# Reading a minibinder interface: an anti-sigma factor antagonist

One arginine stands out at this site, projecting from a loop while the residues around it belong to helices. Beside it lies a hydrophobic patch of leucine, methionine, phenylalanine and isoleucine, bordered by polar and basic side chains. The target is an anti-sigma factor antagonist from Pseudomonadota, and its partner is a helical minibinder of 94 residues.

Target sequence: MNLPTREQAGVLIVSVSGRIDHNASEEFTKALEPLLDRCAKGCPALLLDFSGVDYISSAGLRVLMLASRRSKVQQGVFAIAALQPMVQEVFAISRFNLIVPCYISVDAACRVIGA

Starting binder: SLTPKERKKQLEFFADEIEFLIDLLEYGITDDKVYRYIFKTLEKVEANVESVREDVEKALKLRGEPDPEKKLERVLELQRKILKKLKKEAAEIN

The predicted pose of the binder on its target:
């Protein structure tokens, strides 16, 4: 799984795309690990740009939950932006939007969590 | 009718769902919407997996449990039992 990165307003932005199903979840975990290693106190916020994600399974949501837990232990900032409507509904039904901050766009997120 | 490979994927899908729902409760998200989500998921699992039917029926009776601490403890216990059975059944498929 390829996770392109860029910086904006002191935020490390990670582009996620495609379907995050059961089969993709292990690769997603492994790809996120080095980025999460740097998601700590005094480091840039880590923002997942979900604009390219059209499906996420419960296994994928668990990857995000564990990432959020790890960032909190490390005193880092972890958030998600630009959910497609179907994925946003999955987050709302599962109450996952209460676990991880979600923003309507990358720009909106950067105004809040940026330096 | 599902092939053995398709059945294994179905069981793994249900196990993933149950595991996520356990994590939600353990995280402290225990509102009525989460319980409705849990019970709907358990009904879907029951309709497709006979080995967990008795455990699901016990869990569904907790819809009316007024004691939130008892409800949480008991729903978690039954979800863990169901999860273990789902994983065992999936592992037995070649």
């Amino acid at each position: 799984m390829n996770l392109p990165t860029r910086e904006q307003a002191g935020v490390l932005i990670v582009s996620v795309s495609g379907r995050i199903d059961h089969n993709a979840s292990e690769e997603f975990t492994k790809a996120l690990e080095p980025l999460l290693d740097r998601c700590a106190k005094g480091c840039p916020a880590l923002l997942l740009d979900f604009s390219g994600v059209d499906y996420i399974s419960s296994a994928g949501l668990r990857v995000l939950m564990l990432a959020s837990r790890r960032s909190k232990v490390q005193q880092g900032v972890f958030a998600i932006a630009a959910l497609q409507p179907m994925v946003q509904e999955v987050f709302a039904i599962s109450r996952f939007n209460l676990i991880v901050p979600c923003y309507i766009s990358v720009d909106a997120a950067c105004r809040v969590i940026g330096a | 009718s599902l092939t053995p490979k398709e059945r294994k994927k179905q069981l793994e899908f249900f196990a993933d769902e149950i595991e996520f729902l356990i994590d939600l409760l353990e995280y402290g998200i225990t509102d009525d919407k989460v319980y409705r989500y849990i019970f709907k998921t358990l009904e879907k699992v029951e309709a497709n997996v006979e080995s967990v039917r008795e455990d699901v029926e016990k869990a569904l009776k907790l819809r009316g449990e007024p004691d939130p601490e008892k409800k949480l403890e008991r729903v978690l216990e039954l979800q863990r039992k169901i999860l273990k059975k789902l994983k065992k059944e999936a592992a037995e498929i070649n």

All complexes here are computed models, and every binding outcome is a prediction drawn from them, not a measurement. Each variant edits the binder and is compared with the current lead, which at first is the starting design.

## 1. Positions 23 and 27

Helix 1 takes two edits, D to G at position 23 and Y to H at position 27. D23 forms a salt bridge with target R62 and touches target M65, while Y27 hydrogen-bonds to target K72 and rests against target I99. Our model estimates that the pair diminishes binding. No reliable pose emerges, and this variant alone cannot tell us which edit is responsible.

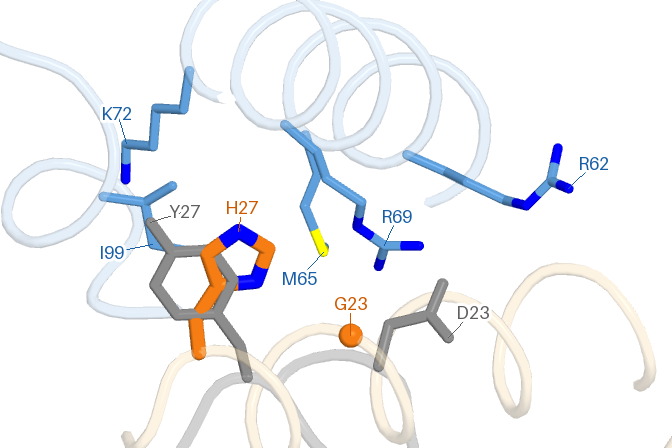
The edits at positions 23 and 27, old side chains gray and new orange, with target R62, M65, R69, K72 and I99 in blue. The close-ups each come from a single predicted structure, whose polar contacts are dashed; the discussion ignores those that don't recur across predictions.

## 2. Positions 17 and 74

The edits are E to D at position 17 and R to K at position 74. E17, on helix 1, grazes target S58, while R74, on helix 4, has no lasting target contact. The thing to know about this pair is that it leaves the predicted interaction about the same. D17 hydrogen-bonds to target S58 and binder Y37 reaches target I93, so added contacts need not improve a design. Neither edit is kept.

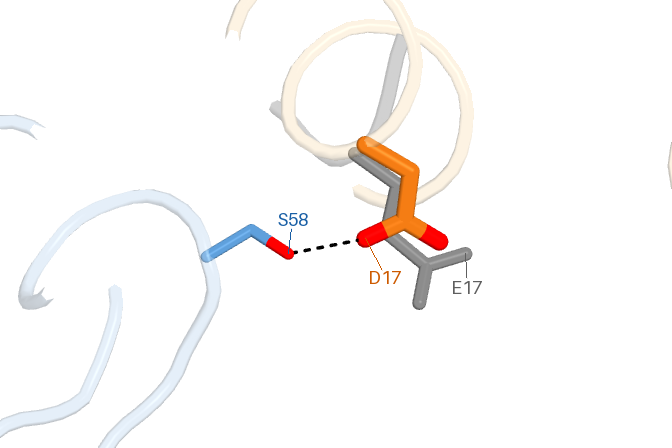
E to D at position 17, beside target S58.

## 3. Position 20

The edit is F to L at position 20, on helix 1, where the ring nestles among target S58, L61, M65, S94 and F96. With leucine in place, the target is predicted to be engaged less well than by the current lead. The new pose is uncertain, but leucine is probably too small to cover the patch as the broad ring does.

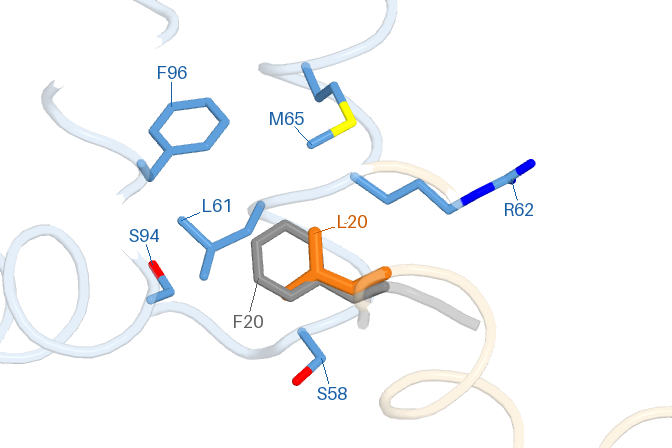
F to L at position 20, with target S58, L61, R62, M65, S94 and F96.

## 4. Positions 16 and 24

Helix 1 receives D to Q at position 16 and L to H at position 24. D16 lies against target H22 and A59, hydrogen-bonding to the histidine, and L24 touches target M65. These edits in the binder weaken predicted binding. The model cannot place the variant reliably. Glutamine may be too long for the hydrogen bond, or histidine too polar beside methionine.

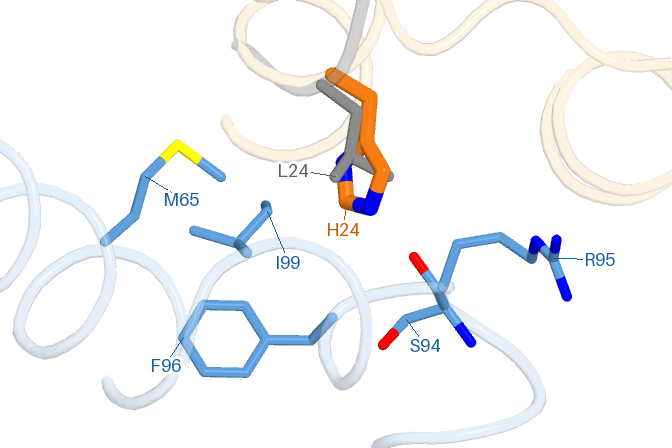
L to H at position 24, overlaid on the current lead's pose, with target M65, S94, R95, F96 and I99.

## 5. Positions 16, 17 and 29

This variant combines D to R at position 16, E to Q at position 17 and I to L at position 29. The two acids meet target H22, A59 and, lightly, S58, while I29, in the loop after helix 1, touches target R95 and I99. Due to these edits, the modelled interaction is undermined. The geometry is unresolved, though a more positive binder may suit this basic site poorly.

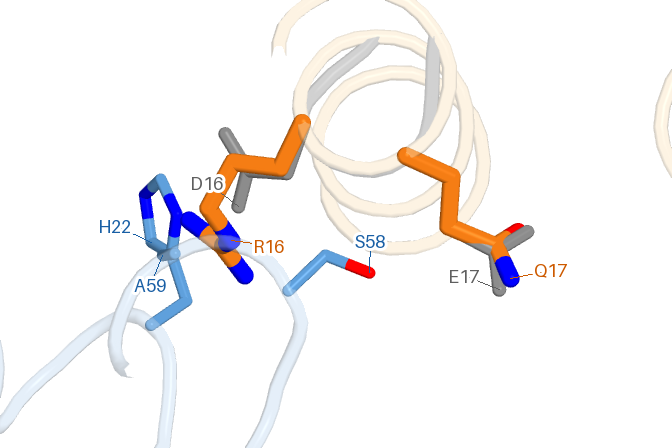
The edits at positions 16 and 17, overlaid on the current lead's pose, with target H22, S58 and A59.

## 6. Position 27

Now Y to H at position 27 comes alone, replacing the tyrosine that spans target K72 and I99. Our model estimates that it diminishes binding. No dependable pose results, but the loss belongs to this edit. The shorter histidine plausibly cannot reach the lysine while also covering the isoleucine.

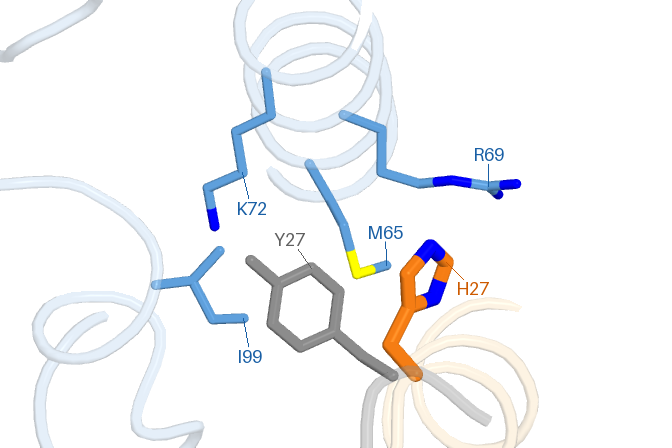
Y to H at position 27, with target M65, R69, K72 and I99.

## 7. Positions 16 and 31

The edits are D to M at position 16 and D to Y at position 31. D16 hydrogen-bonds to target H22, and the binder's loop residue D31 forms a salt bridge with target R95. The thing to know is that this pair weakens the predicted interaction. The new contacts are uncertain, but neither replacement has a carboxylate, so both polar pairings are probably disrupted.

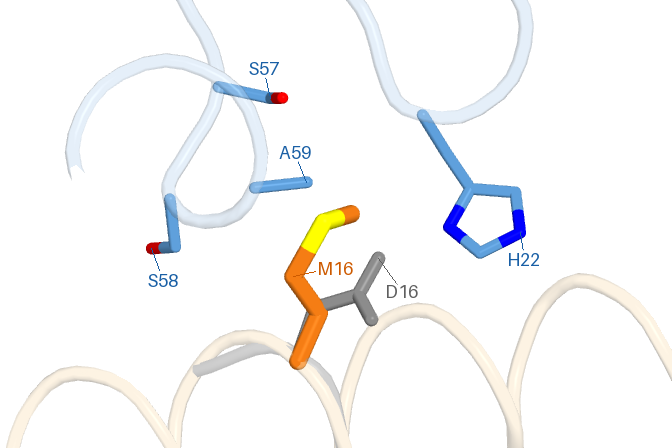
D to M at position 16, overlaid on the current lead's pose, with target H22, S57, S58 and A59.

## 8. Positions 27 and 37

Here we have Y to D at position 27 and Y to Q at position 37. Y27 meets target K72 and I99, and Y37, on helix 2, leans on target S94. With both edits in place, predicted engagement is worse than for the current lead. The pose is unclear. Aspartate could attract the lysine in principle, but that apparently does not repay the lost aromatic surface.

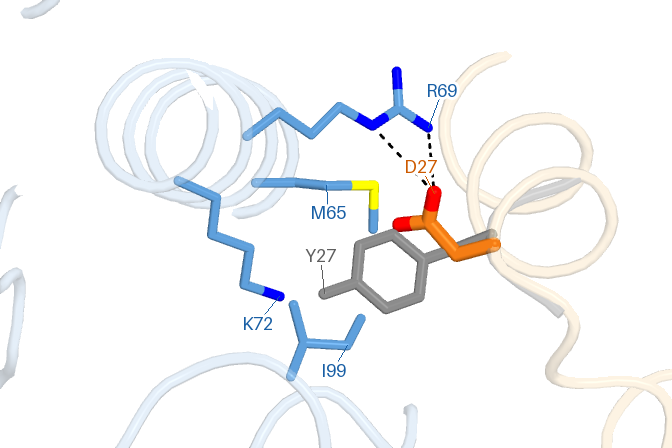
Y to D at position 27, with target M65, R69, K72 and I99.

## 9. Positions 27 and 29

Y to D at position 27 now accompanies I to W at position 29. Both original residues touch target I99, with Y27 also reaching target K72 and I29 target R95. This pair in the binder weakens computed binding. With no trustworthy pose, we can only suspect that aspartate uncovers the isoleucine or that tryptophan crowds the loop.

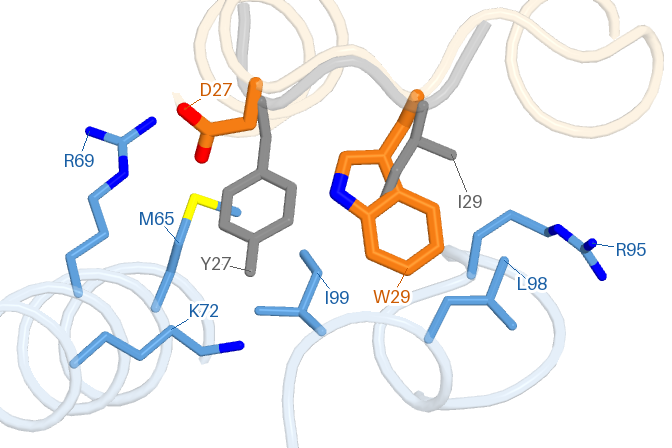
The edits at positions 27 and 29, overlaid on the current lead's pose, with target M65, R69, K72, R95, L98 and I99.

## 10. Position 34

The edit is V to G at position 34, on helix 2, where valine sits against target R95. Due to this edit, the predicted interaction is greatly reinforced, and the variant becomes the current lead.

G34 only brushes the arginine. Binder E17, I29 and Y37 gain packing against target S58, L98 and I93 respectively, while binder L24 loses target M65. Glycine usually destabilizes a helix, but here removing the side chain may make room for the arginine and let the neighbouring surfaces settle together.

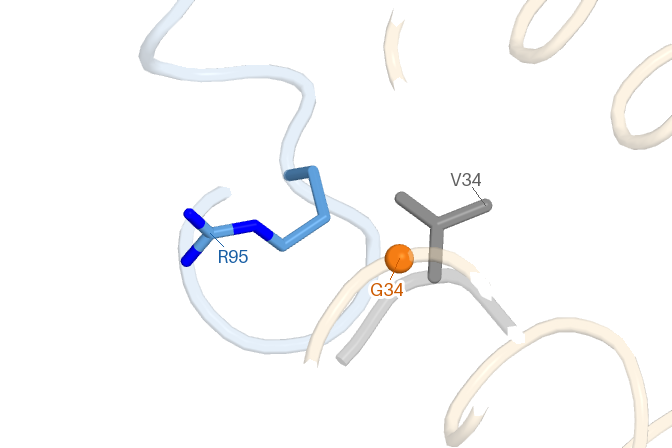
V to G at position 34, beside target R95.

## 11. Positions 16 and 19

Helix 1 takes D to H at position 16 and E to S at position 19. D16 contacts target H22 and A59, and E19 lies along target R62 in a salt bridge. Our model estimates that these edits sharply diminish binding. It offers no firm pose. Serine cannot form the salt bridge and histidine may fit poorly beside target H22, so either could contribute.

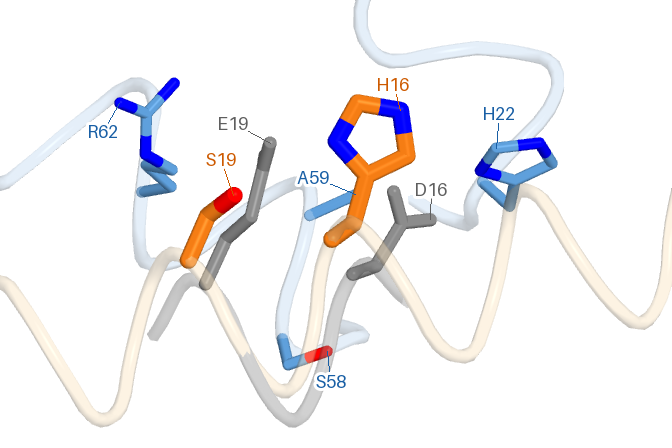
The edits at positions 16 and 19, with target H22, S58, A59 and R62.

## 12. Positions 13 and 17

The edits, both on helix 1, are F to E at position 13 and E to D at position 17. F13 skims target Y55, and E17 rests on target S58. The thing to know about this pair is that it greatly strengthens the predicted interaction. Both edits join the current lead.

E13 lightly touches target H22, and D17 hydrogen-bonds to target S58. Trading a little-used ring for an acid may suit the basic site. D17 brings no evident gain in variant 2, which hints at a role for E13, but the background differs and neither edit is isolated.

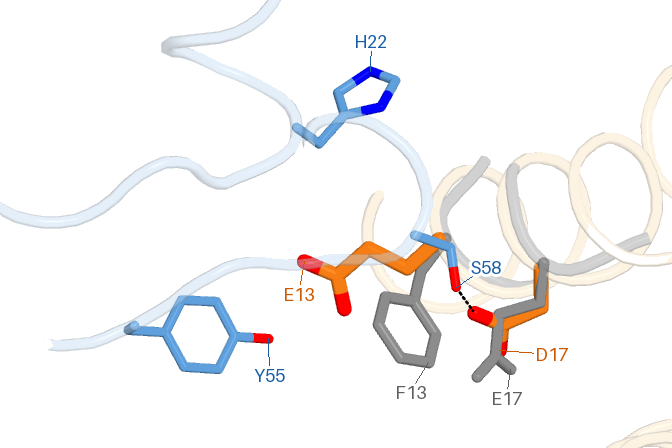
The edits at positions 13 and 17, with target H22, Y55 and S58.

## 13. Positions 13 and 27

This variant has E to Q at position 13 and Y to F at position 27. E13 grazes target H22, and Y27 spans target K72 and I99. With these edits in place, the modelled target is engaged far worse than by the current lead. Q13 makes no persistent contact, and F27 keeps target I99 but loses the hydrogen bond. The missing charge, the missing hydroxyl or both may explain the drop.

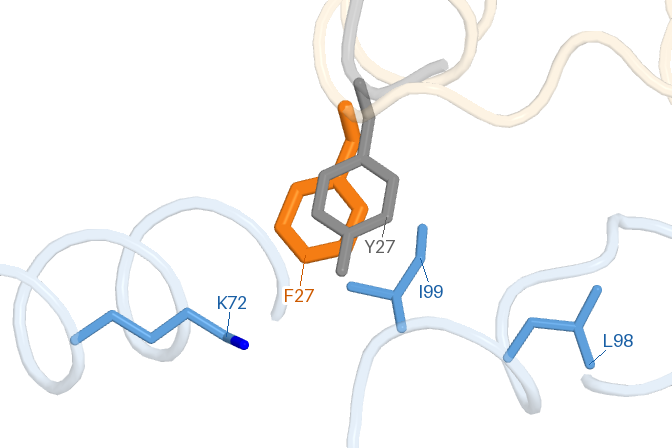
Y to F at position 27, with target K72, L98 and I99.

## 14. Position 23

The edit is D to Y at position 23, replacing the acid that pairs with target R62 and touches target M65. This edit in the binder greatly weakens predicted binding. Y23 lies against target M65 and L66 and hydrogen-bonds to target R69, but the salt bridge goes, as does a contact between binder F20 and target R62. The bulky ring may disturb how helix 1 sits, despite its new contacts.

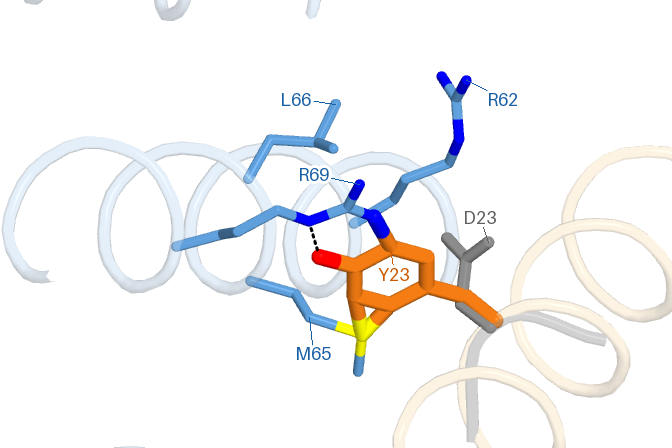
D to Y at position 23, with target R62, M65, L66 and R69.

## 15. Positions 16, 20 and 34

The edits are D to Y at position 16, F to K at position 20 and G to E at position 34. D16 bonds to target H22, F20 covers the hydrophobic patch, and G34 brushes target R95. Due to these edits, the computed interaction is severely undermined. No clear pose remains. Burying lysine in the patch is a likely cost, though added bulk at the other positions may also matter.

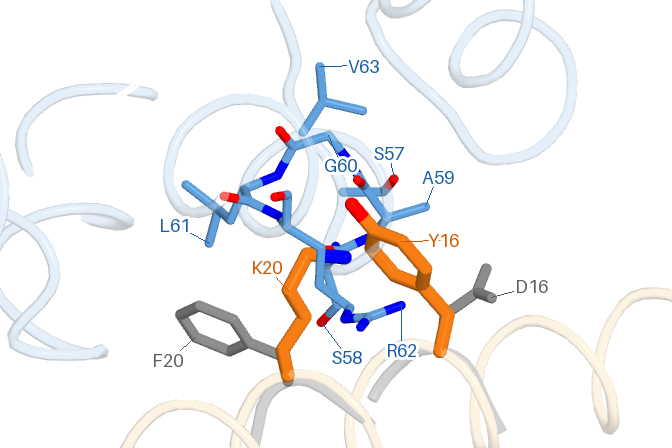
The edits at positions 16 and 20, overlaid on the current lead's pose, with target S57 through V63.

## 16. Positions 16, 33 and 37

Here D to T at position 16 joins K to R at position 33 and Y to V at position 37. D16 meets target H22 and A59, while on helix 2, K33 touches target R95 and Y37 covers target I93 and S94. Our model estimates that the combination greatly diminishes binding. Placement is uncertain, but threonine and valine may be unable to reproduce the contacts they replace.

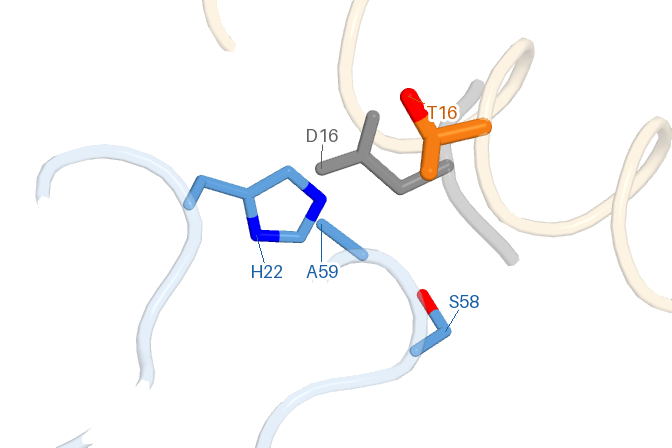
D to T at position 16, with target H22, S58 and A59.

## 17. Position 33

The edit is K to W at position 33, where lysine lies against target R95, positive charge beside positive charge. The thing to know about this edit is that it weakens the predicted interaction. W33 still touches the arginine and the like-charge pairing is gone, so the contacts do not explain the loss.

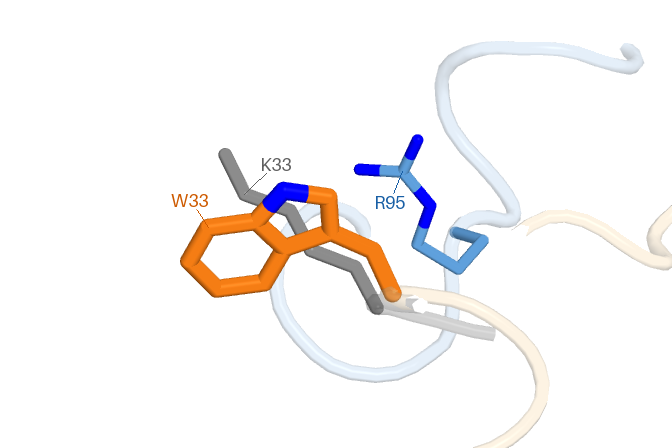
K to W at position 33, beside target R95.

## 18. Positions 9, 23 and 46

The edits are K to Q at position 9, D to G at position 23 and E to K at position 46. K9, on helix 1, grazes target N23, D23 meets target R62 and M65, and E46, on helix 2, has no stable target contact. With these in place, the target is predicted to be engaged better than by the current lead, and all three are kept.

Q9 skims target H22 and N23, G23 just reaches target M65, and K46 finds no steady partner. The salt bridge at position 23 disappears, and binder F20 loses target S58 and R62. These contacts do not account for the gain, and no single edit can take the credit.

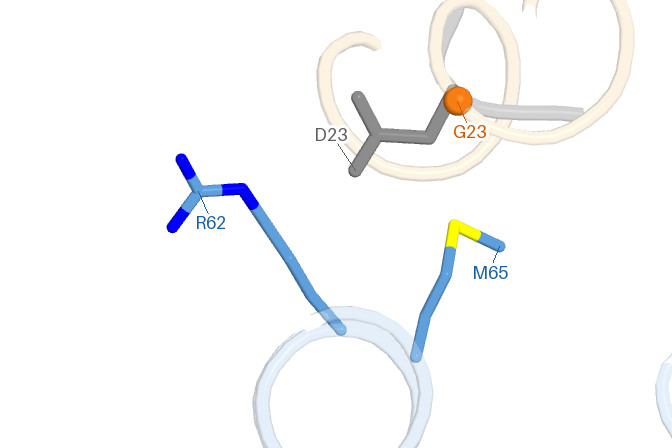
D to G at position 23, with target R62 and M65.

## What the target wants

Variant 18 is the best design overall, with a confidently modelled interface and far better predicted binding than the start. It carries Q9, E13, D17, G23, G34 and K46.

Final binder: SLTPKERKQQLEEFADDIEFLIGLLEYGITDDKGYRYIFKTLEKVKANVESVREDVEKALKLRGEPDPEKKLERVLELQRKILKKLKKEAAEIN

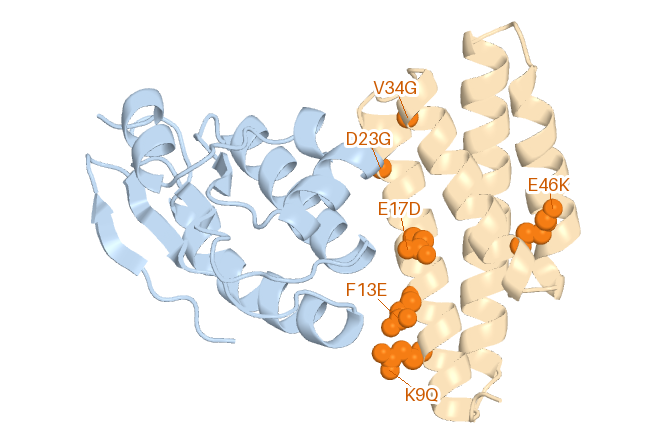
The final complex, target pale blue and binder pale orange, with side chains that differ from the start as orange spheres.

The predictions favor phenylalanine at binder position 20, over target L61, M65, S94 and F96, and tyrosine at position 27, spanning target K72 and I99. Single edits support both. Binder L24, I29 and Y37 extend the hydrophobic contact. Around this core the favored designs place acids, with D16 at target H22, D17 at target S58, E19 at target R62, D31 at target R95 and E13 at the edge. The evidence for these surrounding positions comes from combined edits.

The predictions also favor glycine at position 34, and they accommodate aspartate or, alongside other edits, glycine at position 23. They argue against tyrosine at position 23, tryptophan in place of K33, smaller side chains at positions 20 and 27, and combinations that replace D16.